# Editing a minibinder against a Sporolactobacillus 3D domain-containing protein

The target is a 3D domain-containing protein from Sporolactobacillus: MKKAILSLAAVMFLLSGFSNNVASARSSYIKLSVQATAYCELGLTATGFDLSKNPDAKVIAVDPRVIPLGSRVYIPGYGTAVARDTGGRVKGHIIDLHVRSYAQAIKWGRKRVNIIVYRN

The starting binder is: MDPDRQRRVRARFPPAEQRFSDRFYRDSDDALDEAERNYRRRGFSDREFEDDIFRLLYRAMRQYFGIDPDRYPF

This is the structural model for those sequences.
């Protein structure tokens, strides 16, 4: 196989030995379908992050067996967050998004989203 | 939000907290109407919506009173 890259649209793995779509070592990520709800409580997260001091921080609660704590996660309609929290109802393919207000939590509601979990 | 649903969710709180919830419903009326429509469109049941609203309201009340920082009492 030549090293020729179809214009930007092609990826030989960009350079050598990559998979499709310009794959590279840093393209290590997973996609998950999860149910996402939202919460607005302040205080310390399960990891000791202080939401009272950082009420606008993009933090999510996760099941650590599915999404390791510390993971960066992209959530459509919310943005990129860090998995810093857990919860008794947050098990399996469920996440809970921290938002600033109760009105924002109600507006988010409950919906299924396709998230991207990045590897560090 | 459907008044019968509001009454059912309100009744799940202890009587002392029910009056506080009435202000919350008034202040969140537009958001609750939109959420009710979105739950139906997304295929969630009435019970799922009521449970989610109860959870959010209960946690807001507990945070307001400073008694129970647990994010998921139920």
């Amino acid at each position: 196989m030549k090293k020729a890259i179809l214009s930007l649209a092609a990826v030989m793995f960009l350079l050598s030995g990559f998979s499709n779509n310009v794959a590279s070592a840093r393209s290590s990520y997973i996609k998950l379908s999860v149910q996402a709800t939202a919460y607005c409580e302040l205080g310390l997260t399960a990891t000791g992050f202080d939401l009272s001091k950082n009420p606008d921080a993009k933090v999510i609660a996760v099941d650590p067996r599915v999404i390791p704590l510390g993971s960066r996660v992209y959530i459509p309609g919310y943005g990129t967050a860090v998995a810093r929290d857990t919860g008794g109802r947050v098990k399996g393919h469920i996440i809970d998004l921290h938002v600033r207000s109760y009105a924002q939590a109600i507006k988010w509601g409950r919906k299924r989203v396709n998230i991207i979990v990045y590897r560090n | 939000m459907d008044p019968d649903r509001q009454r059912r969710v309100r009744a799940r709180f202890p009587p002392a907290e029910q009056r506080f919830s009435d202000r919350f419903y008034r202040d969140s009326d537009d958001a609750l109407d939109e959420a009710e429509r979105n739950y139906r469109r997304r295929g969630f049941s009435d019970r799922e919506f009521e449970d989610d609203i109860f959870r959010l309201l209960y946690r807001a009340m507990r945070q307001y009173f400073g008694i129970d920082p647990d994010r998921y009492p139920f």

All structures and binding outcomes here are computed predictions, and none has been measured.

## 1. Arg42Asp + Arg55Asp

Is Arg42Asp + Arg55Asp predicted to outperform the starting design at binding?

No, they perform about alike, and the start remains the running best. Binder Asp55 replaces a like-charge encounter with target Arg89 with a salt bridge. Binder Asp42, however, gives up arginine's hydrogen bonds to the backbone of target Trp108 and Arg110. A gain and a loss may be cancelling.

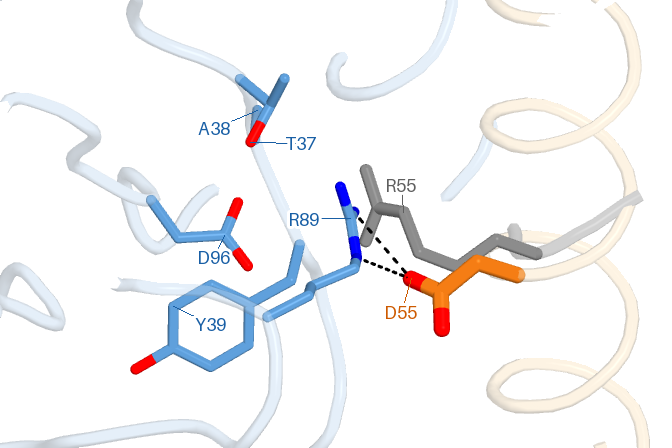
Arg55Asp near target Arg89 and Asp96, with the old side chain gray, the new one orange and target residues blue. Only one of the repeated predictions is pictured each time, with dashes for its possible hydrogen bonds; the text goes by what most predictions agree on, which may be fewer bonds.

## 2. Arg55Gln + Leu56Arg + Leu57Ile + Arg59Lys

Does Arg55Gln + Leu56Arg + Leu57Ile + Arg59Lys weaken or strengthen the modelled grip?

It weakens it, and the edits are dropped. In the running best, Leu56 rests against target Tyr102, Ala105 and Ile106, while Arg59 pairs with target Glu41. Disturbing either could be costly, but the mutant cannot be placed reliably, so its own contacts are unknown.

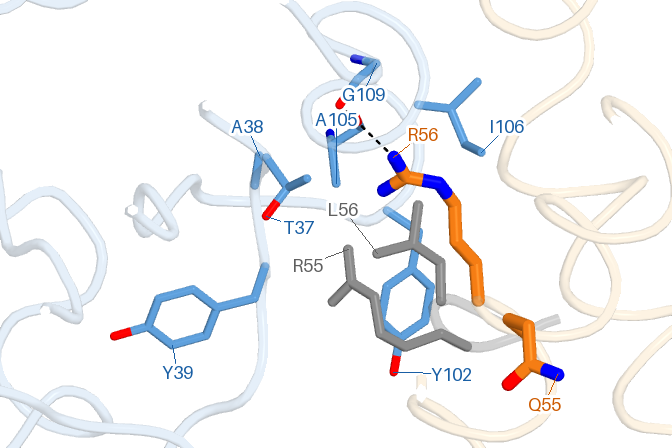
Leu56Arg and Arg55Gln near target Tyr102, Ala105 and Ile106.

## 3. Leu56Lys

If Leu56Lys were the only difference from the running best, would predicted binding remain the same?

Yes, roughly, so leucine stays. Lysine keeps the packing against target Tyr102, Ala105 and Ile106 and adds hydrogen bonds to the backbone of target Ala105 and Gly109. Its long hydrocarbon stem probably stands in for leucine. Other contacts come and go, with no clear net benefit.

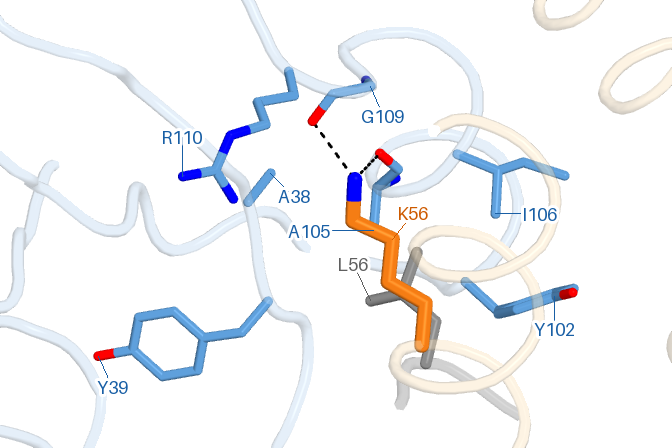
Leu56Lys among target Tyr102, Ala105, Ile106 and Gly109.

## 4. Arg42Trp + Asp52Gln + Arg55Trp + Gln63Trp

Does computed binding rise after Arg42Trp + Asp52Gln + Arg55Trp + Gln63Trp?

No, it falls, and the mutant is set aside. The edits remove the charge that pairs binder Asp52 with target Arg110 and bring bulky rings to polar positions. Either might hurt, but no trustworthy bound arrangement emerges to tell them apart.

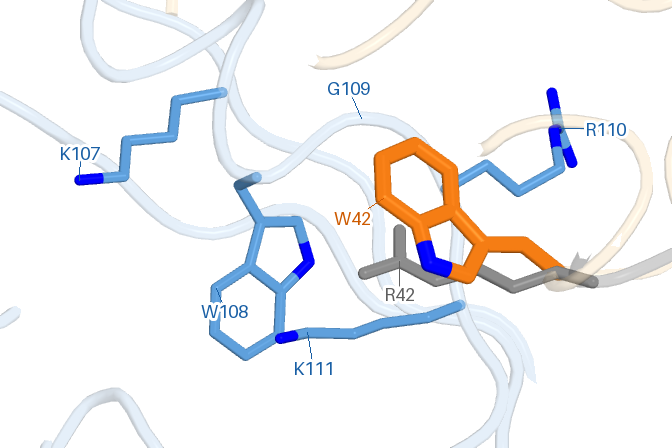
Arg42Trp laid onto the earlier pose, near target Trp108, Arg110 and Lys111.

## 5. Leu56Lys + Gln63Arg

Is Leu56Lys + Gln63Arg expected to bind better than the running best?

No, it underperforms and is discarded. Binder Gln63 lies against target Glu41, so arginine looks attractive there, yet the mutant's placement is uncertain. Since Leu56Lys alone is tolerated, suspicion falls on Gln63Arg, by itself or combined with the lysine.

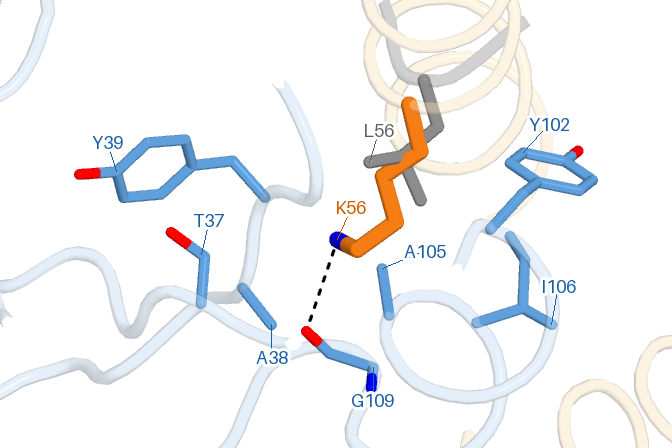
Leu56Lys near target Tyr102, Ala105 and Ile106.

## 6. Ala60Lys

Does Ala60Lys loosen or tighten the predicted grip?

Neither: it is essentially unchanged, and alanine stays. Lysine lies against target Tyr102, which alanine only grazes, and binder Arg62 gains a salt bridge with target Glu41. Meanwhile binder Ala35 and Ile53 lose their packing against target Ile106, which may offset the gains.

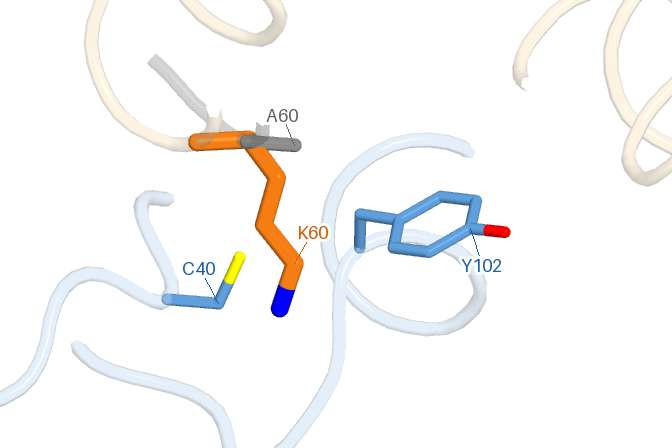
Ala60Lys beside target Cys40 and Tyr102.

## 7. Asp52Tyr + Tyr72Trp

With Asp52Tyr + Tyr72Trp as the only changes, would modelled binding hold level?

No, it would decrease, so neither is kept. Tyrosine cannot reproduce the salt bridge from binder Asp52 to target Arg110, whereas binder Tyr72 has no lasting target contact to lose. That makes Asp52Tyr the likelier cause, although there is no dependable structure to check.

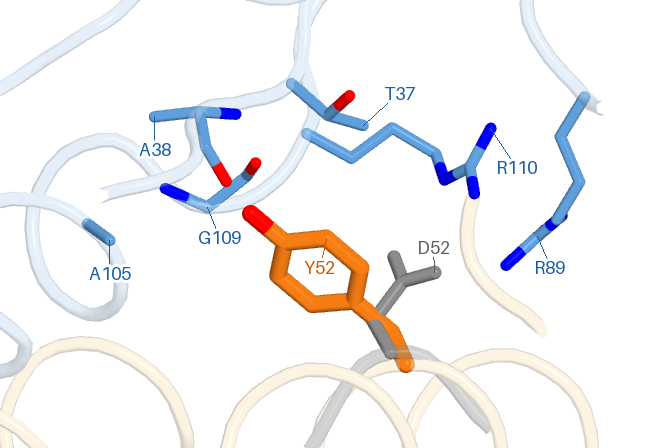
Asp52Tyr laid onto the earlier pose, near target Thr37, Arg89 and Arg110.

## 8. Ala31Val + Ala35Ser

Does predicted binding go up with Ala31Val + Ala35Ser?

Yes, by a large margin, and this mutant becomes the running best. Both alanines sit on the binder's second helix, against target Ile106. Valine keeps that contact and extends to target Lys107. Serine also keeps it, and its hydroxyl adds a hydrogen bond to the Ile106 backbone. These modest enlargements plausibly improve a close fit, though this mutant cannot divide the credit.

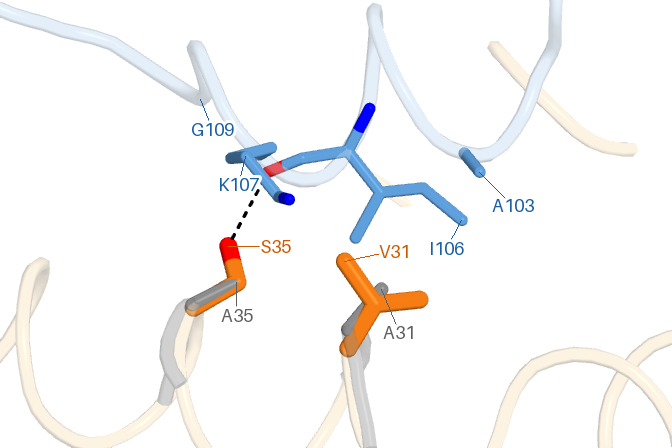
Ala31Val and Ala35Ser beside target Ile106 and Lys107.

## 9. Ser28His

Does Ser28His outperform the running best in computed binding?

Yes, and it is carried forward. On the binder's second helix, Ser28 only brushes target Ile106. Histidine reaches across target Tyr102, Ala103 and Ile106, so its ring probably covers surface that serine leaves open. Elsewhere, backbone hydrogen bonds appear from binder Arg42 to target Arg112 and from binder Ala60 to target Tyr102, while binder Gln63 leaves target Glu41 and Leu42.

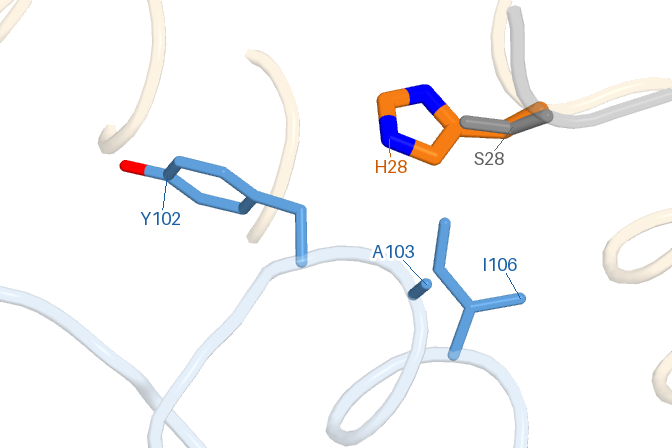
Ser28His beside target Tyr102, Ala103 and Ile106.

## 10. Asp68Arg

Is Asp68Arg expected to weaken or strengthen the binder's hold?

It strengthens the predicted hold and joins the running best. Neither aspartate nor arginine at this binder loop position makes a persistent contact with the target, so the contacts do not explain the gain.

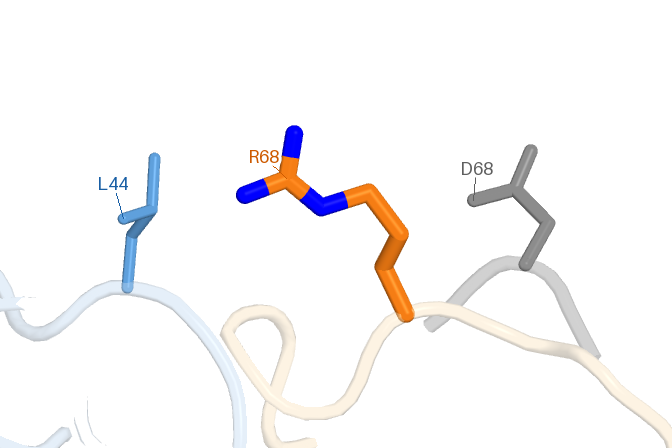
Asp68Arg with target Leu44, the old binder laid onto the new pose.

## 11. Arg42Met + Leu56Phe + Arg59Asn + Ala60Phe

Would predicted binding stay the same with Arg42Met + Leu56Phe + Arg59Asn + Ala60Phe?

No, it would drop sharply, and the edits are rejected. Asparagine cannot make binder Arg59's salt bridges with target Glu41 and Asp96, and methionine lacks the hydrogen-bonding tip of binder Arg42. The phenylalanines might also crowd target Tyr102. Without a credible bound structure, these remain possibilities.

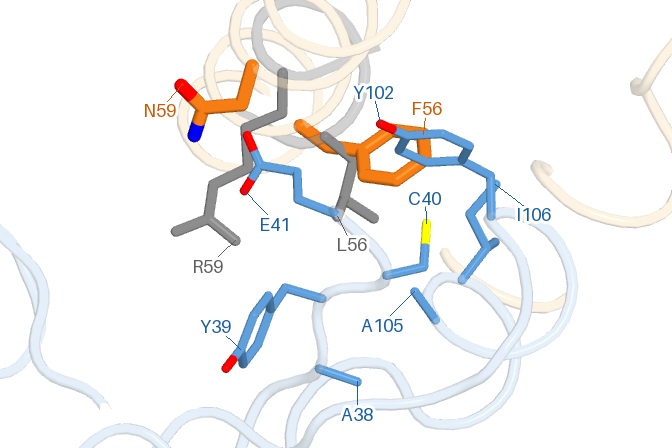
Leu56Phe and Arg59Asn laid onto the earlier pose, near target Glu41, Tyr102 and Ile106.

## 12. Glu48Ile

Does modelled binding rise after Glu48Ile?

No, it falls, and the running best stands. Glutamate, on the binder's third helix, has no stable target contact, whereas isoleucine leans on target Arg110. But binder Ile53 loses its packing against target Ile106, and binder Ala60 its backbone hydrogen bond to target Tyr102. Here those losses may outweigh the new contact.

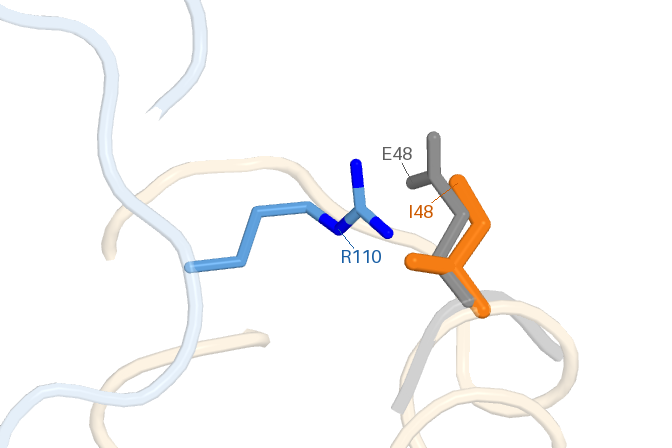
Glu48Ile beside target Arg110.

## 13. Ser35Ala + Arg42Trp + Arg59Tyr + Ala60Val

Is Ser35Ala + Arg42Trp + Arg59Tyr + Ala60Val predicted to beat the running best at binding?

No, it falls far short and is dropped. The binder loses the hydroxyl that bonds to target Ile106 and the charge that pairs with target Glu41 and Asp96. Stripping these polar links is a plausible cause, although where the mutant would sit is unresolved.

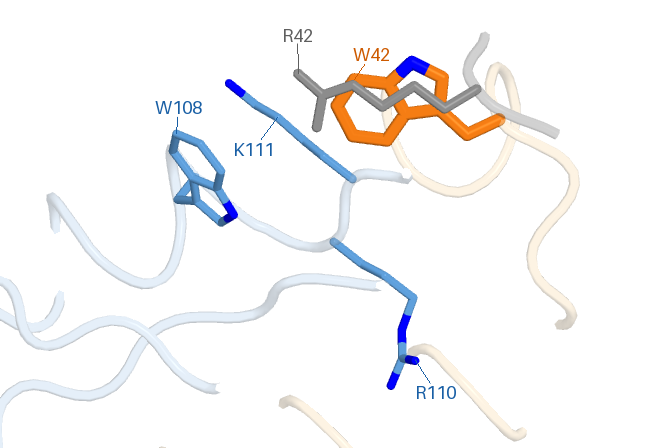
Arg42Trp overlaid on the earlier pose, beside target Trp108, Arg110 and Lys111.

## 14. Phe44Ile + Asp52Asn + Leu56Arg + Arg68Lys

Does Phe44Ile + Asp52Asn + Leu56Arg + Arg68Lys make the computed grip weaker or stronger?

Much weaker, so nothing is retained. In the running best, loop residue Phe44 nestles against target Gln35, Arg110, Lys111 and Arg112, and Asp52 pairs with target Arg110. Losing the ring and the charge may undermine that patch. Leu56Arg again appears in a mutant that cannot be placed with confidence, but again among other edits.

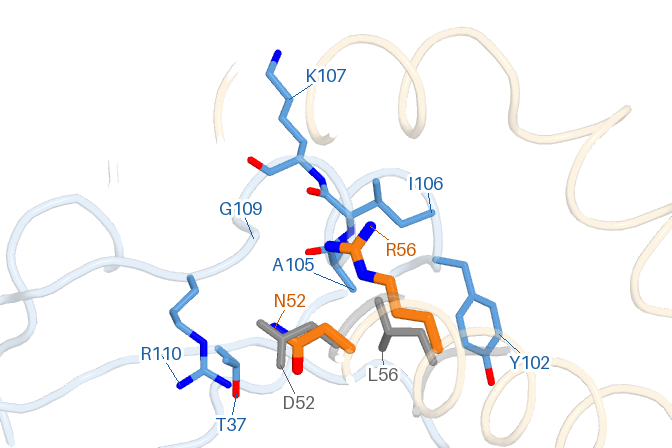
Leu56Arg and Asp52Asn laid onto the earlier pose, near target Tyr102, Ile106 and Arg110.

## 15. Ser35Ala

If Ser35Ala were the sole change, would predicted binding be preserved?

No, it would decrease greatly, so serine stays. Alanine loses the hydrogen bond to the backbone of target Ile106 and hardly reaches that residue. Packing also disappears between binder Val31 and target Lys107, and between binder Ile53 and target Ile106. This reversal isolates one edit of mutant 8 and suggests that the hydroxyl helps seat the surrounding interface.

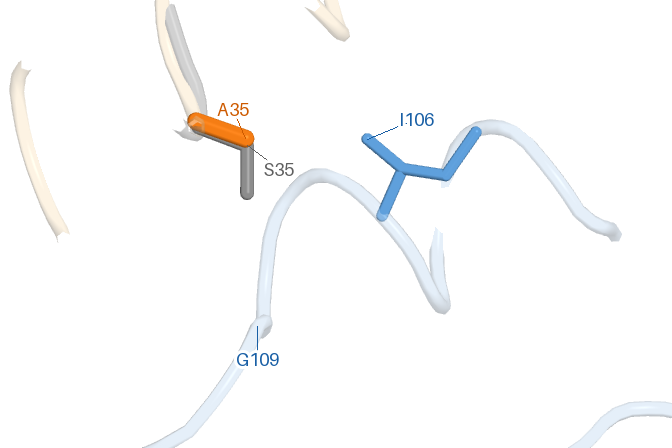
Ser35Ala beside target Ile106 and Gly109.

## 16. Arg55Ser

Does computed binding improve after Arg55Ser?

No, it falls, and arginine is kept. Binder Arg55 looks uncomfortable beside the positive charges of target Arg89 and Arg110, but in this running best it also forms a salt bridge with target Asp96. Serine trades that for a hydrogen bond to target Arg89. The long, charged side chain apparently gives more than the repulsion costs here.

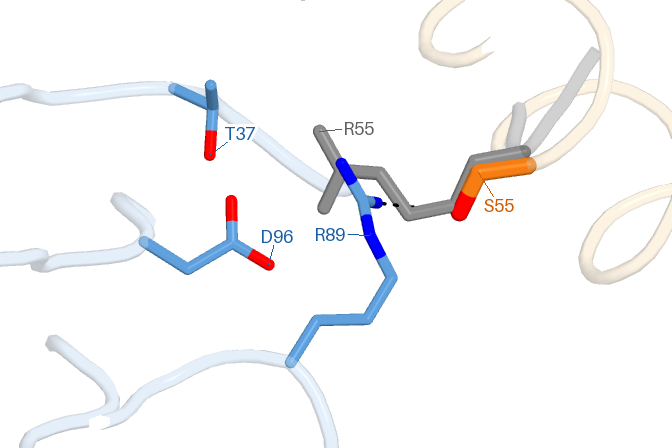
Arg55Ser near target Thr37, Arg89 and Asp96.

## 17. Asp52Glu + Arg59Ser

Does Asp52Glu + Arg59Ser surpass the running best in modelled binding?

No, it does far worse and is discarded. Binder Glu52 keeps its charge but lies against target Thr37 instead of pairing with target Arg110. Binder Ser59 hydrogen-bonds to target Glu41 and Tyr102 in place of arginine's salt bridges. The binder shifts, and its Tyr39 loses a hydrogen bond to the backbone of target Arg110. The original charge pairs may help keep the binder aligned.

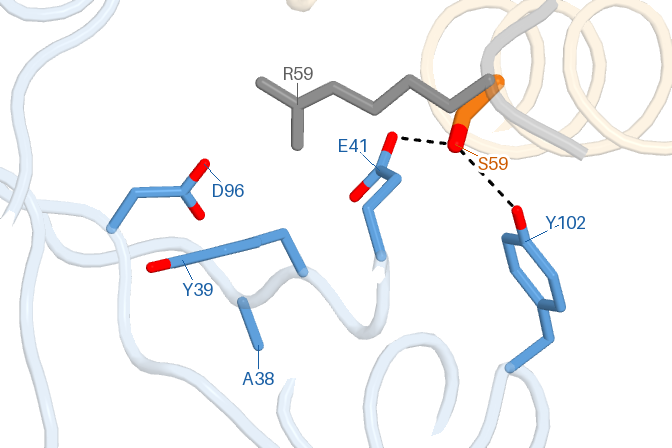
Arg59Ser near target Glu41, Asp96 and Tyr102.

## 18. Arg42Trp + Asp52Ala + Ala60Ile + Gln63Tyr

Does Arg42Trp + Asp52Ala + Ala60Ile + Gln63Tyr tighten or loosen the predicted hold?

It loosens it greatly, and the edits are left behind. Binder Asp52's salt bridge with target Arg110 is removed, and binder Ala60 and Gln63, both hydrogen-bonded to target Tyr102, become bulkier. Lost pairing and crowding could both contribute, but the modelled complex is too uncertain to say.

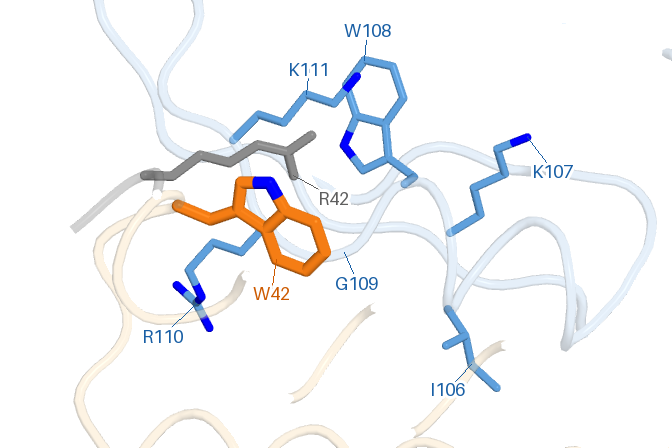
Arg42Trp laid onto the earlier pose, with target Ile106 through Lys111.

## 19. Asp4Glu + Asp27Glu + Arg42Gly + Glu48Ile

Would computed binding remain the same after Asp4Glu + Asp27Glu + Arg42Gly + Glu48Ile?

No, it would increase, and all these edits are kept. Binder Gly42 gives up arginine's bonds to the backbone of target Trp108 and Arg110, but retains the backbone hydrogen bond to target Arg112 and removes a positive charge beside target Lys111. Binder Ile48 rests on target Arg110, while binder positions 4 and 27 have no lasting target contact before or after. Relief of repulsion may help, though no edit can be singled out. Glu48Ile alone does worse in mutant 12, so the accompanying edits matter.

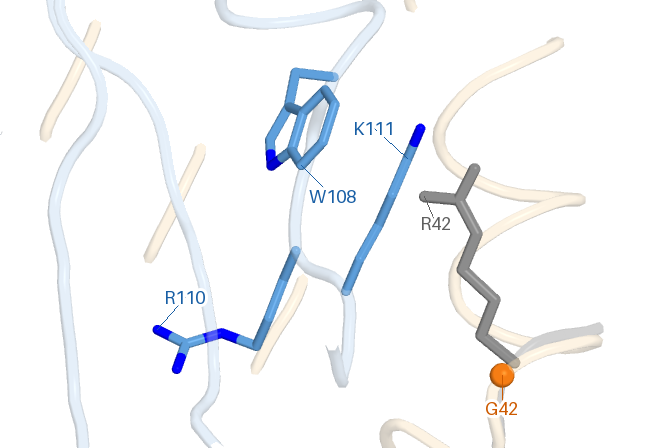
Arg42Gly near target Trp108, Arg110 and Lys111.

## What this target wants from a binder

The overall best is mutant 19, predicted to bind far better than the start through a confidently modelled interface. It carries Asp4Glu + Asp27Glu + Ser28His + Ala31Val + Ala35Ser + Arg42Gly + Glu48Ile + Asp68Arg.

Its sequence is: MDPERQRRVRARFPPAEQRFSDRFYREHDDVLDESERNYRRGGFSDRIFEDDIFRLLYRAMRQYFGIRPDRYPF

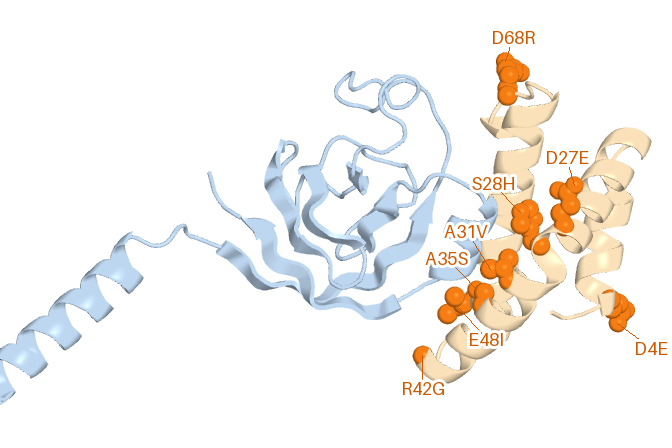
The whole final complex, with the target pale blue, the binder pale orange and side chains that differ from the start as orange spheres.

The predictions favor close packing around the target helix bearing Tyr102 and Ile106, supplied by binder Phe24, His28, Val31, Leu32, Ile53 and Leu56. The clearest preference is for serine at binder position 35, small enough to fit and able to hydrogen-bond to the target backbone. Histidine is preferred over serine at binder position 28, and position 56 accepts leucine or, in the starting design, lysine.

Around that core, the favored binder sets aromatic Tyr39 and Phe44 against target Arg110 and pairs its short, acidic Asp52 with that same residue. It keeps Arg55, which beats serine despite nearby like charges, and Arg59, which faces target Glu41 and Asp96. Every mutant altering binder position 52 or 59 does worse, although neither is changed alone. Binder position 42 can do without a side chain in the final combination, and Arg68 is favored for reasons the contacts do not reveal.

The predictions argue against removing the binder's Ser35 hydroxyl, giving up its salt bridges or adding several bulky side chains at once. They also give little reason to accept a new contact that costs existing packing against target Ile106.